Interviewer: The target is a LuxR C-terminal-related transcriptional regulator from Atopobiaceae.

Target sequence: MTLPGASRRAWGGEDGAAFGGGLPRPSGSSREEALDTYIEKLGLTAREAEVCGLLLSTDLGVQEIADEIFISRRVAQRHIAAIYEKAEVTTRLGLYRDFVAWFDEGAN

Starting binder sequence: SEEEKEEENSKKDFYIIGEVLKAYFSPEEAEERLEKLKELYDKLSEEQLEKLFRLAFMVYFFGGGNPKIVKKFIKYVKKIIENQ

This is the structural model for those sequences.
């Protein structure tokens, strides 16, 4: 928040190399790495991993996820079912909870 | 048991919601909203609970650089509480 990458010339008098330009948010960057690690631990296929990332990091529905990665809704639902089976959950809420539980254990 | 695990998960969910509320409300307002959400837990539909937890999750893990997600969360919390 304080120093986003959008402020190439935020200071007017300072050089433009400083804040915001591509700088990761510390907590956001760390948490995005956790997302990738969680997905890897599930043993997903490449397409399942793409779908799982969208399920966890966006509020897109099944059709929107399908459109995003250029597959049919039916194929997206099949990937989602496989993700749920591998994570041992039955719902998208369950998937969020599984990630949070995993992240909390790993942060200790 | 699976029932006990679900109750533990629900407590963790409200911990996440509480932490996010504390980032965007005063401590007193955050606690008030959290307690109201806990009281409403059994009255909300599964779709409402899913959306509440999804938005809190997104804010907690991804919302630090995306104020639109934060605004969605705050608006939804207010909607749930005020629609009672």
């Amino acid at each position: 928040m304080t120093l986003p990458g959008a402020s190439r010339r935020a200071w007017g008098g300072e050089d433009g190399a400083a804040f915001g330009g591509g700088l990761p948010r510390p907590s956001g960057s760390s948490r995005e790495e956790a997302l990738d690690t969680y997905i890897e631990k599930l043993g997903l296929t490449a397409r399942e991993a793409e779908v799982c990332g969208l399920l966890l990091s966006t509020d897109l529905g099944v059709q929107e996820i399908a459109d995003e990665i250029f597959i049919s809704r039916r194929v997206a639902q099949r990937h989602i079912a496989a993700i749920y089976e591998k994570a041992e959950v039955t719902t998208r809420l369950g998937l969020y909870r599984d990630f949070v539980a995993w992240f909390d254990e790993g942060a200790n | 048991s699976e029932e006990e695990k679900e109750e533990e998960n629900s407590k963790k969910d409200f911990y996440i919601i509480g932490e996010v509320l504390k980032a965007y409300f005063s401590p007193e307002e955050a606690e008030e909203r959290l307690e109201k959400l806990k009281e409403l837990y059994d009255k909300l539909s599964e779709e409402q609970l899913e959306k509440l937890f999804r938005l809190a999750f997104m804010v907690y893990f991804f919302g630090g650089g995306n104020p639109k997600i934060v605004k969605k969360f705050i608006k939804y919390v207010k909607k749930i509480i005020e629609n009672q």

Designer: All the structures and binding effects we discuss are computed predictions, not measurements.

Interviewer: I only have budget for mutations predicted to improve binding. Does D13Q qualify?

Designer: It doesn't; predicted binding is flat, so the starting design remains the running best. D13, in the binder's first helix, forms a salt bridge with target R97. Glutamine replaces that with a hydrogen bond, and the pose shifts to add some packing elsewhere. The charge seems dispensable when a polar contact survives.

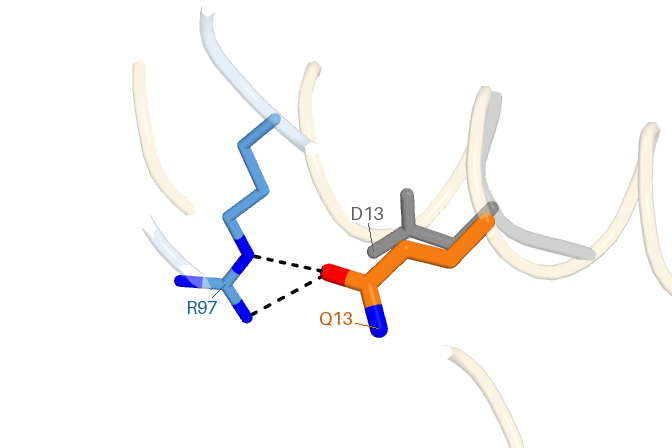
D13Q beside target R97, with the old binder laid onto the new pose, the old side chain gray, the new one orange and target residues blue. These views use one predicted model apiece and draw its polar contacts as dashes; the text counts only contacts that most of the models share.

Interviewer: How does D13V+M58F+K72Q alter the way the binder recognises the target?

Designer: Predicted recognition worsens, and no reliable pose emerges. The candidate gives up the binder's salt bridges from D13 to target R97 and from K72 to target D59. It also puts a rigid ring where binder M58 lies against the target's T58 and D59 loop. Any of these could be responsible.

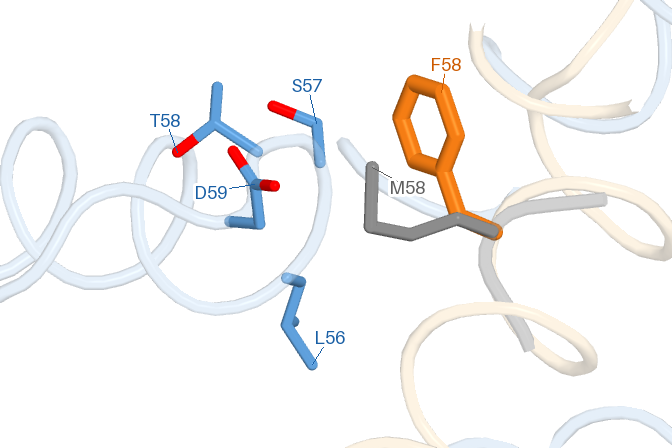
M58F laid onto the earlier design's pose, near target L56, S57, T58 and D59.

Interviewer: Does M58I show enhanced predicted affinity over the running best?

Designer: Yes, greatly enhanced, and it becomes the running best. In the binder's third helix, isoleucine keeps methionine's contacts with target T58 and D59 and adds S57 as the pose adjusts. A compact, branched side chain probably fits more snugly where this target helix gives way to a loop, and has less flexibility to lose.

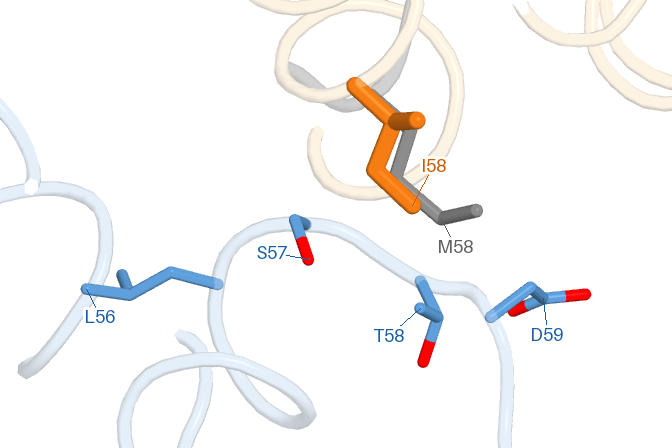
M58I near target L56, S57, T58 and D59, with the old binder laid onto the new pose.

Interviewer: Is the predicted effect of V20L+F57M+G65I on affinity positive, negative or null?

Designer: Strongly negative. Binder F57, in the third helix, sits against target L56, Y96, F99 and V100, while methionine reaches only Y96 and V100. Binder position 20 makes no lasting contact either way, and the loop residue I65 newly touches target E32. Poorer filling of the hydrophobic patch is a plausible cause, though replacing a loop glycine could also strain the binder.

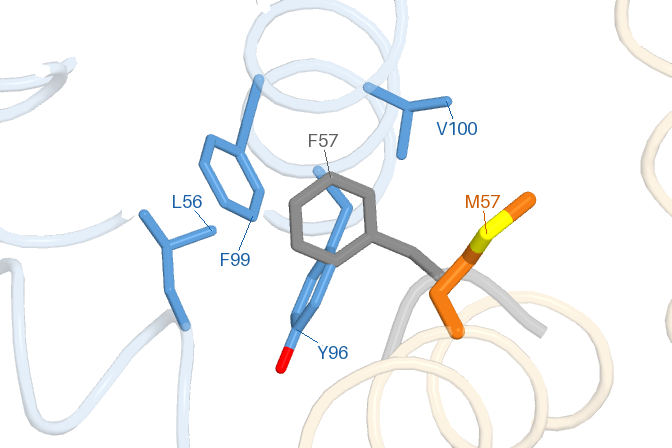
F57M among target L56, Y96, F99 and V100.

Interviewer: My supervisor wants to know whether F61L is predicted to bind better than the running best.

Designer: No, it's a much poorer binder in the prediction. Binder F61, one helical turn beyond F57, rests on target R31, F99, V100 and F103. Leucine keeps F99 and V100 but loses F103, and meets R31 through a backbone hydrogen bond instead of packing. Hydrophobicity alone appears insufficient here without the ring's reach and flat face.

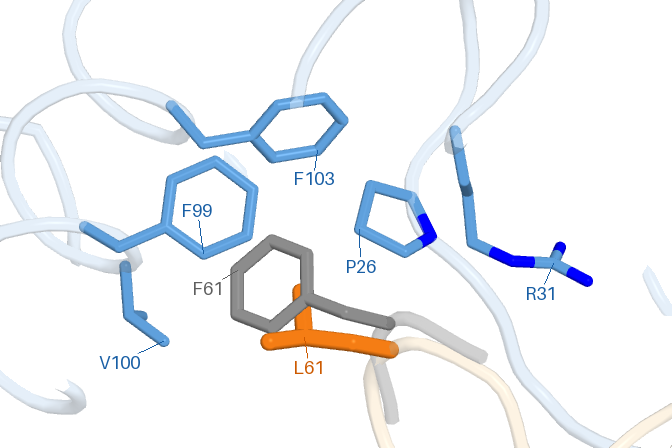
F61L with target P26, R31, F99, V100 and F103.

Interviewer: Does K72E earn a place in my budget?

Designer: It doesn't; predicted binding goes down. K72, in the binder's fourth helix, forms a salt bridge with target D59. Glutamate puts a negative charge beside that aspartate, probably turning attraction into repulsion. The shifted pose also takes binder K12 off target V100.

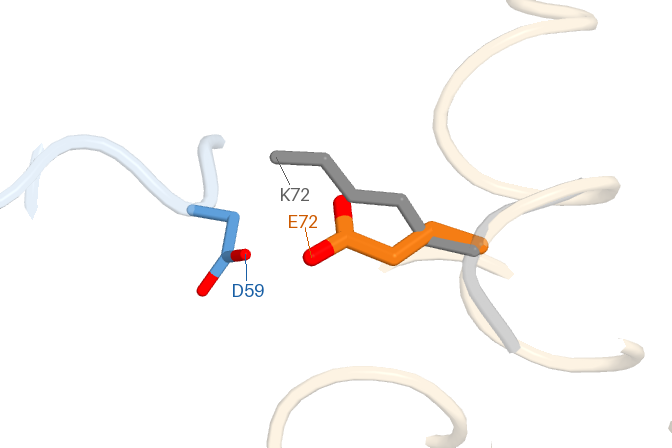
K72E beside target D59, with the old binder laid onto the new pose.

Interviewer: What does K12Y+D13H+Y60F do to recognition?

Designer: Predicted recognition worsens. Binder Y12 packs on target V100, A101 and D104, but trades lysine's salt bridge with D104 for a hydrogen bond. Binder H13 leaves target R97 for L93, and binder E6 loses its bridge to R97 too. Binder Y60 had touched target P24 and made a backbone hydrogen bond with R31, whereas F60 lies against W11. The extra packing may not repay the lost polar contacts.

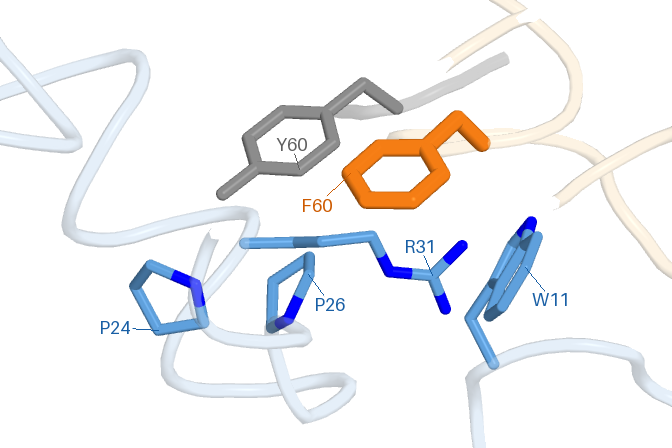
Y60F with target W11, P24, P26 and R31.

Interviewer: Is affinity expected to be enhanced with F61R?

Designer: No, it is expected to be sharply diminished, with no dependable pose. Arginine brings a positive charge to where the binder's ring covered target F99, V100 and F103, right beside target R31. Burying that charge near another arginine is probably costly.

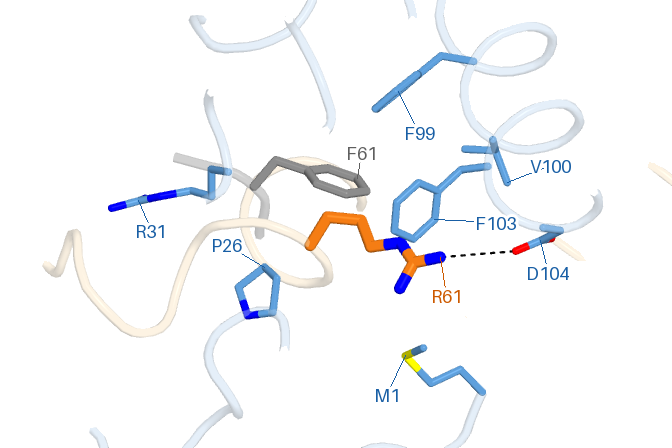
F61R with target residues including R31, F99, V100, F103 and D104.

Interviewer: Is E6W+I58Y+F61Q positive, negative or null for affinity?

Designer: Strongly negative in the prediction, and the binder's placement is again uncertain. It loses E6's salt bridge to target R97, swaps the compact I58 for a bulky ring, and turns F61 polar. The last change fits the earlier losses at that position, but this candidate cannot separate the causes.

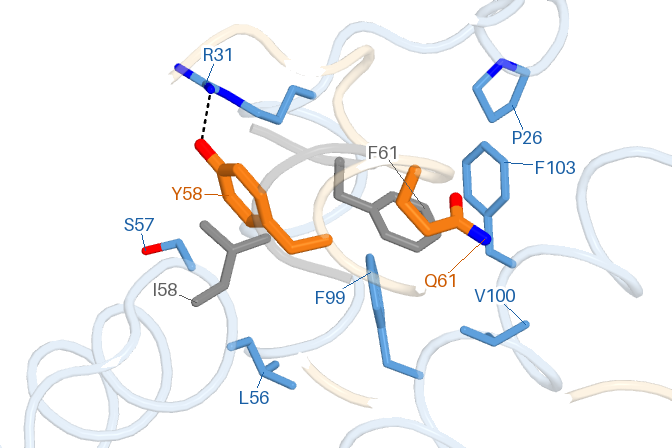
F61Q and I58Y near target R31, L56, S57, F99, V100 and F103.

Interviewer: Would Y60L make a better binder than the running best?

Designer: No, it's predicted to be poorer. Leucine keeps the backbone hydrogen bond with target R31, but touches target L23 instead of P24. As the pose moves, binder K12 loses both its packing on target V100 and its salt bridge with D104. Tyrosine may help seat the binder so that these contacts can form.

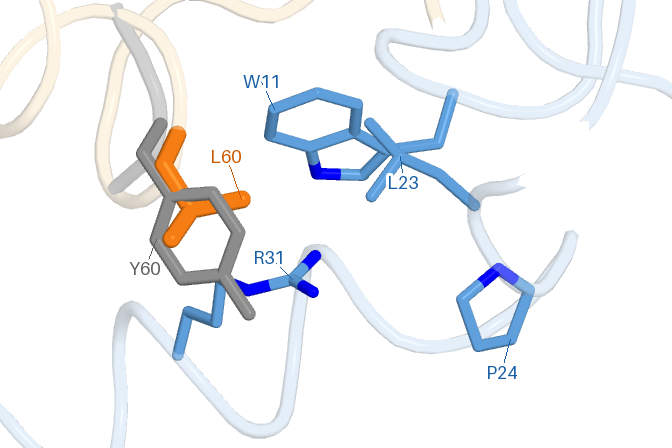
Y60L with target W11, L23, P24 and R31.

Interviewer: Does V59L qualify for my budget?

Designer: It qualifies; predicted binding rises greatly, and this is the new running best. Binder V59, in the third helix, has no lasting target contact, and leucine only grazes target W11, so direct contacts explain little. The pose shifts and brings binder L49 onto target L93. Leucine favors helices more than valine does, so it may steady this one.

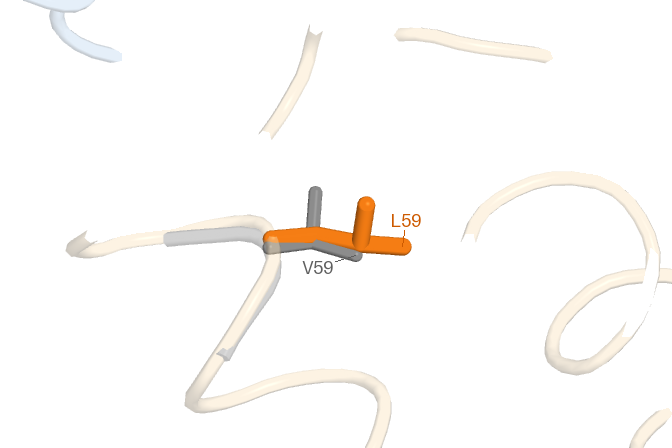
V59L, with no target residue close enough to be drawn.

Interviewer: How does I74L change recognition?

Designer: Predicted recognition becomes much worse. Neither residue makes steady target contact from this position in the binder's fourth helix. Yet binder L49 leaves target L93, and binder E50 loses its hydrogen bond to that residue's backbone. The altered side-chain shape may disturb the binder's internal packing, but that is an inference.

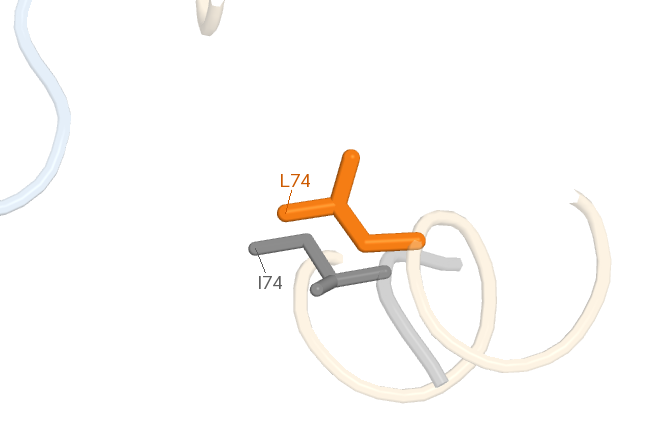
I74L, with no target residue near enough to be shown.

Interviewer: Does K12Q+E50R+F62M enhance affinity?

Designer: No, predicted affinity is greatly diminished, and no trustworthy pose is found. In the running best, binder K12 pairs with target D104, E50 hydrogen-bonds to the backbone of target R92 and L93, and F62 nestles against target L35, L56, S57 and F99. This candidate removes a charge, reverses another and loses a ring, so the blame can't be assigned.

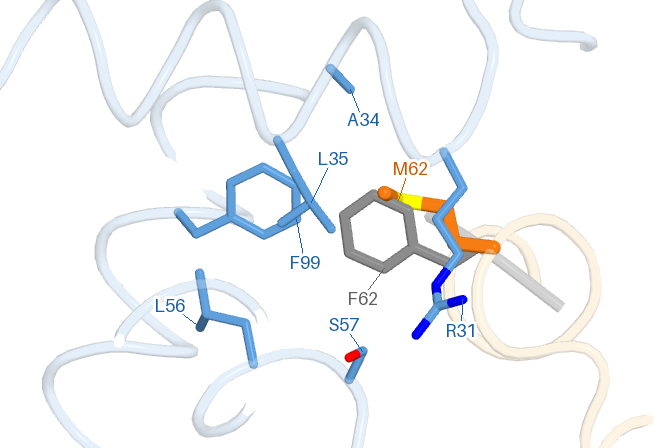
F62M among target R31, A34, L35, L56, S57 and F99.

Interviewer: Is the effect of N9L+K12R+Y15E positive, negative or null?

Designer: Positive for predicted affinity, so all of these first-helix mutations join the running best. Binder L9 packs on target R97, as asparagine did. Binder R12 keeps the salt bridge with target D104 and adds packing on V100, despite approaching the like-charged target R9. Position 15 has no steady contact before or after. Binder E50 also gains packing on target R92, and L55 on target D59. Arginine's reach may help, but no mutation is tested alone.

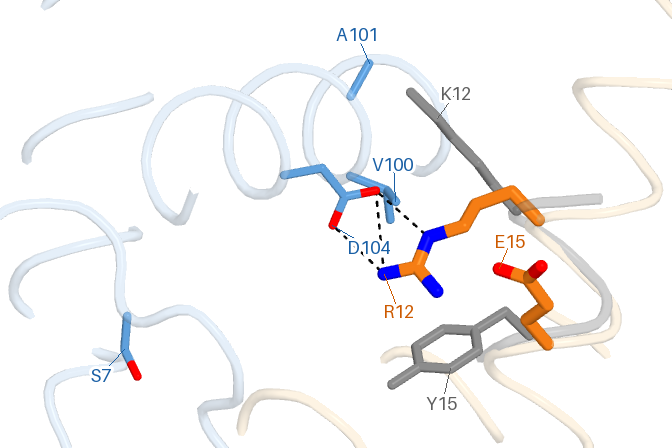
K12R and Y15E with target S7, V100, A101 and D104.

Interviewer: Is R54L+L59Y+F61Y a better binder than the running best?

Designer: No, it's predicted to be far poorer. Binder L54 packs on target D59, R92 and Y96, escaping arginine's like-charge contact with R92 but forfeiting its salt bridge with D59. Binder Y59, like leucine, holds no steady contact. Binder Y61 keeps target V100 and F103 and hydrogen-bonds to D104, but loses F99. Its hydroxyl may pull the ring out of place, though the lost bridge could matter as much.

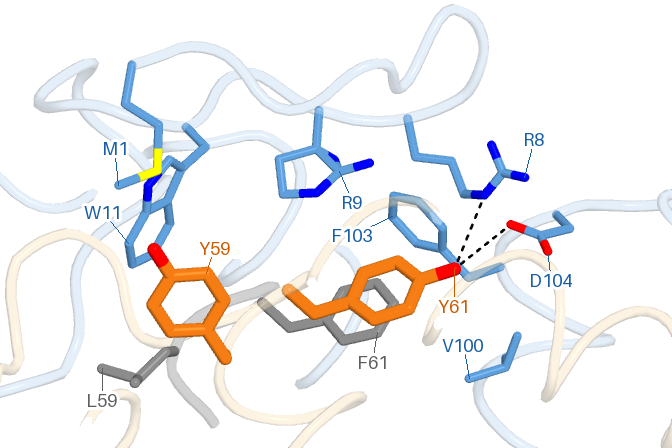
F61Y and L59Y with target residues including W11, V100, F103 and D104.

Interviewer: Should my budget cover E6F+S10E+F57Q?

Designer: It shouldn't; predicted binding falls steeply. Binder F6 loses glutamate's salt bridge with target R97, and E10 only brushes R97, as serine did. Binder Q57 keeps target Y96 and hydrogen-bonds to the backbone of L56, but lets go of F99 and V100. As with methionine, the patch is less well covered, though both replacements come with other mutations.

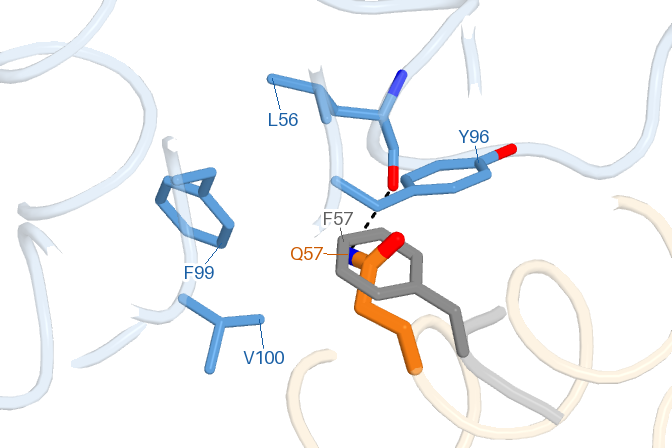
F57Q among target L56, Y96, F99 and V100.

Interviewer: How does E50D+L59A+G63P affect recognition?

Designer: Predicted recognition worsens greatly. Binder D50 loses glutamate's hydrogen bonds to the backbone of target R92 and L93, perhaps because it is too short. Binder A59 skims target W11, and the loop residue P63 packs against it. Binder R54 also loses its bridge to target D59. The smaller alanine or the rigid proline could contribute by reshaping the binder.

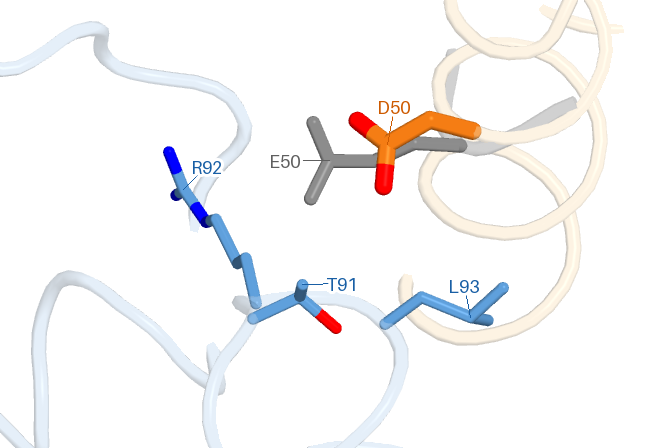
E50D beside target T91, R92 and L93.

Interviewer: Does E50K show enhanced affinity?

Designer: No, predicted affinity is much diminished. Binder E50, in the third helix, meets the backbone of target R92 and L93 at the start of a helix, where exposed amide groups welcome a carboxylate. Lysine cannot accept those hydrogen bonds and makes no lasting contact. Binder E6 and L9 also come away from target R97. This position seems to need both negative charge and reach.

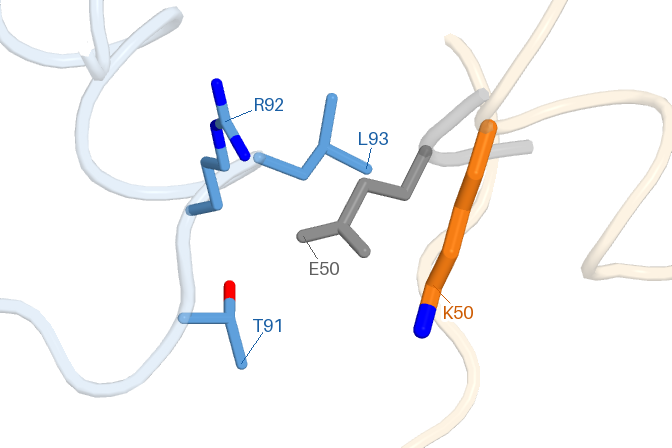
E50K beside target T91, R92 and L93.

Interviewer: Is E6S+E19D+L59I positive, negative or null?

Designer: Negative for predicted affinity. Binder S6 gives up the salt bridge with target R97, and position 19 trades a faint contact with target R9 for one with P24. Binder I59 now packs on target L23, and the shifted pose adds contacts with target L23 and F19. These apparently don't make up for the lost bridge or the loss of leucine at binder position 59.

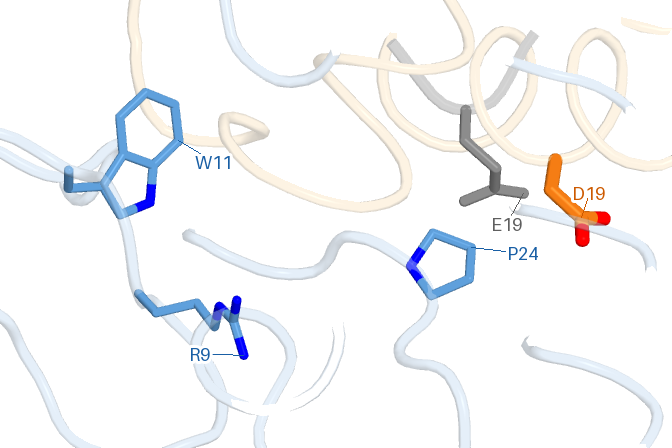
E19D with target R9, W11 and P24.

Interviewer: Which design comes out best overall?

Designer: The one carrying N9L+K12R+Y15E+M58I+V59L. It is predicted to bind far better than the start, with a confidently modelled interface.

Its sequence is: SEEEKEEELSKRDFEIIGEVLKAYFSPEEAEERLEKLKELYDKLSEEQLEKLFRLAFILYFFGGGNPKIVKKFIKYVKKIIENQ

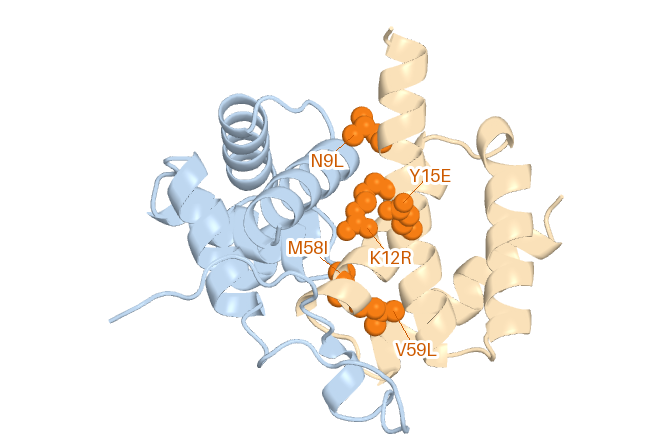
The final complex, with the target pale blue, the binder pale orange and side chains that differ from the start as orange spheres.

Interviewer: What does this target want from a binder?

Designer: The predictions favor a hydrophobic face on the binder's third helix. Binder F57 and F61 cover the target patch of L56, Y96, F99, V100 and F103, with F62 reaching toward target L35 and F53 resting on L93 and Y96. The evidence for phenylalanine is clearest at position 61. Compact isoleucine suits binder position 58, against target S57, T58 and D59, and tyrosine beats leucine at 60.

Around that face, they favor matched charges: binder E50 at the backbone of target R92 and L93, binder R54 and K72 by target D59, and binder R12 by target D104. Binder E6 and D13 pair with target R97, although glutamine is tolerated at 13. Binder L59 and I74 matter despite little or no target contact.

They disfavor reversing the charge at binder position 50 or 72, and putting smaller or charged residues at 61. With less certainty, they also disfavor bulky rings at 58, losing the ring at 57, and trading salt bridges for extra packing.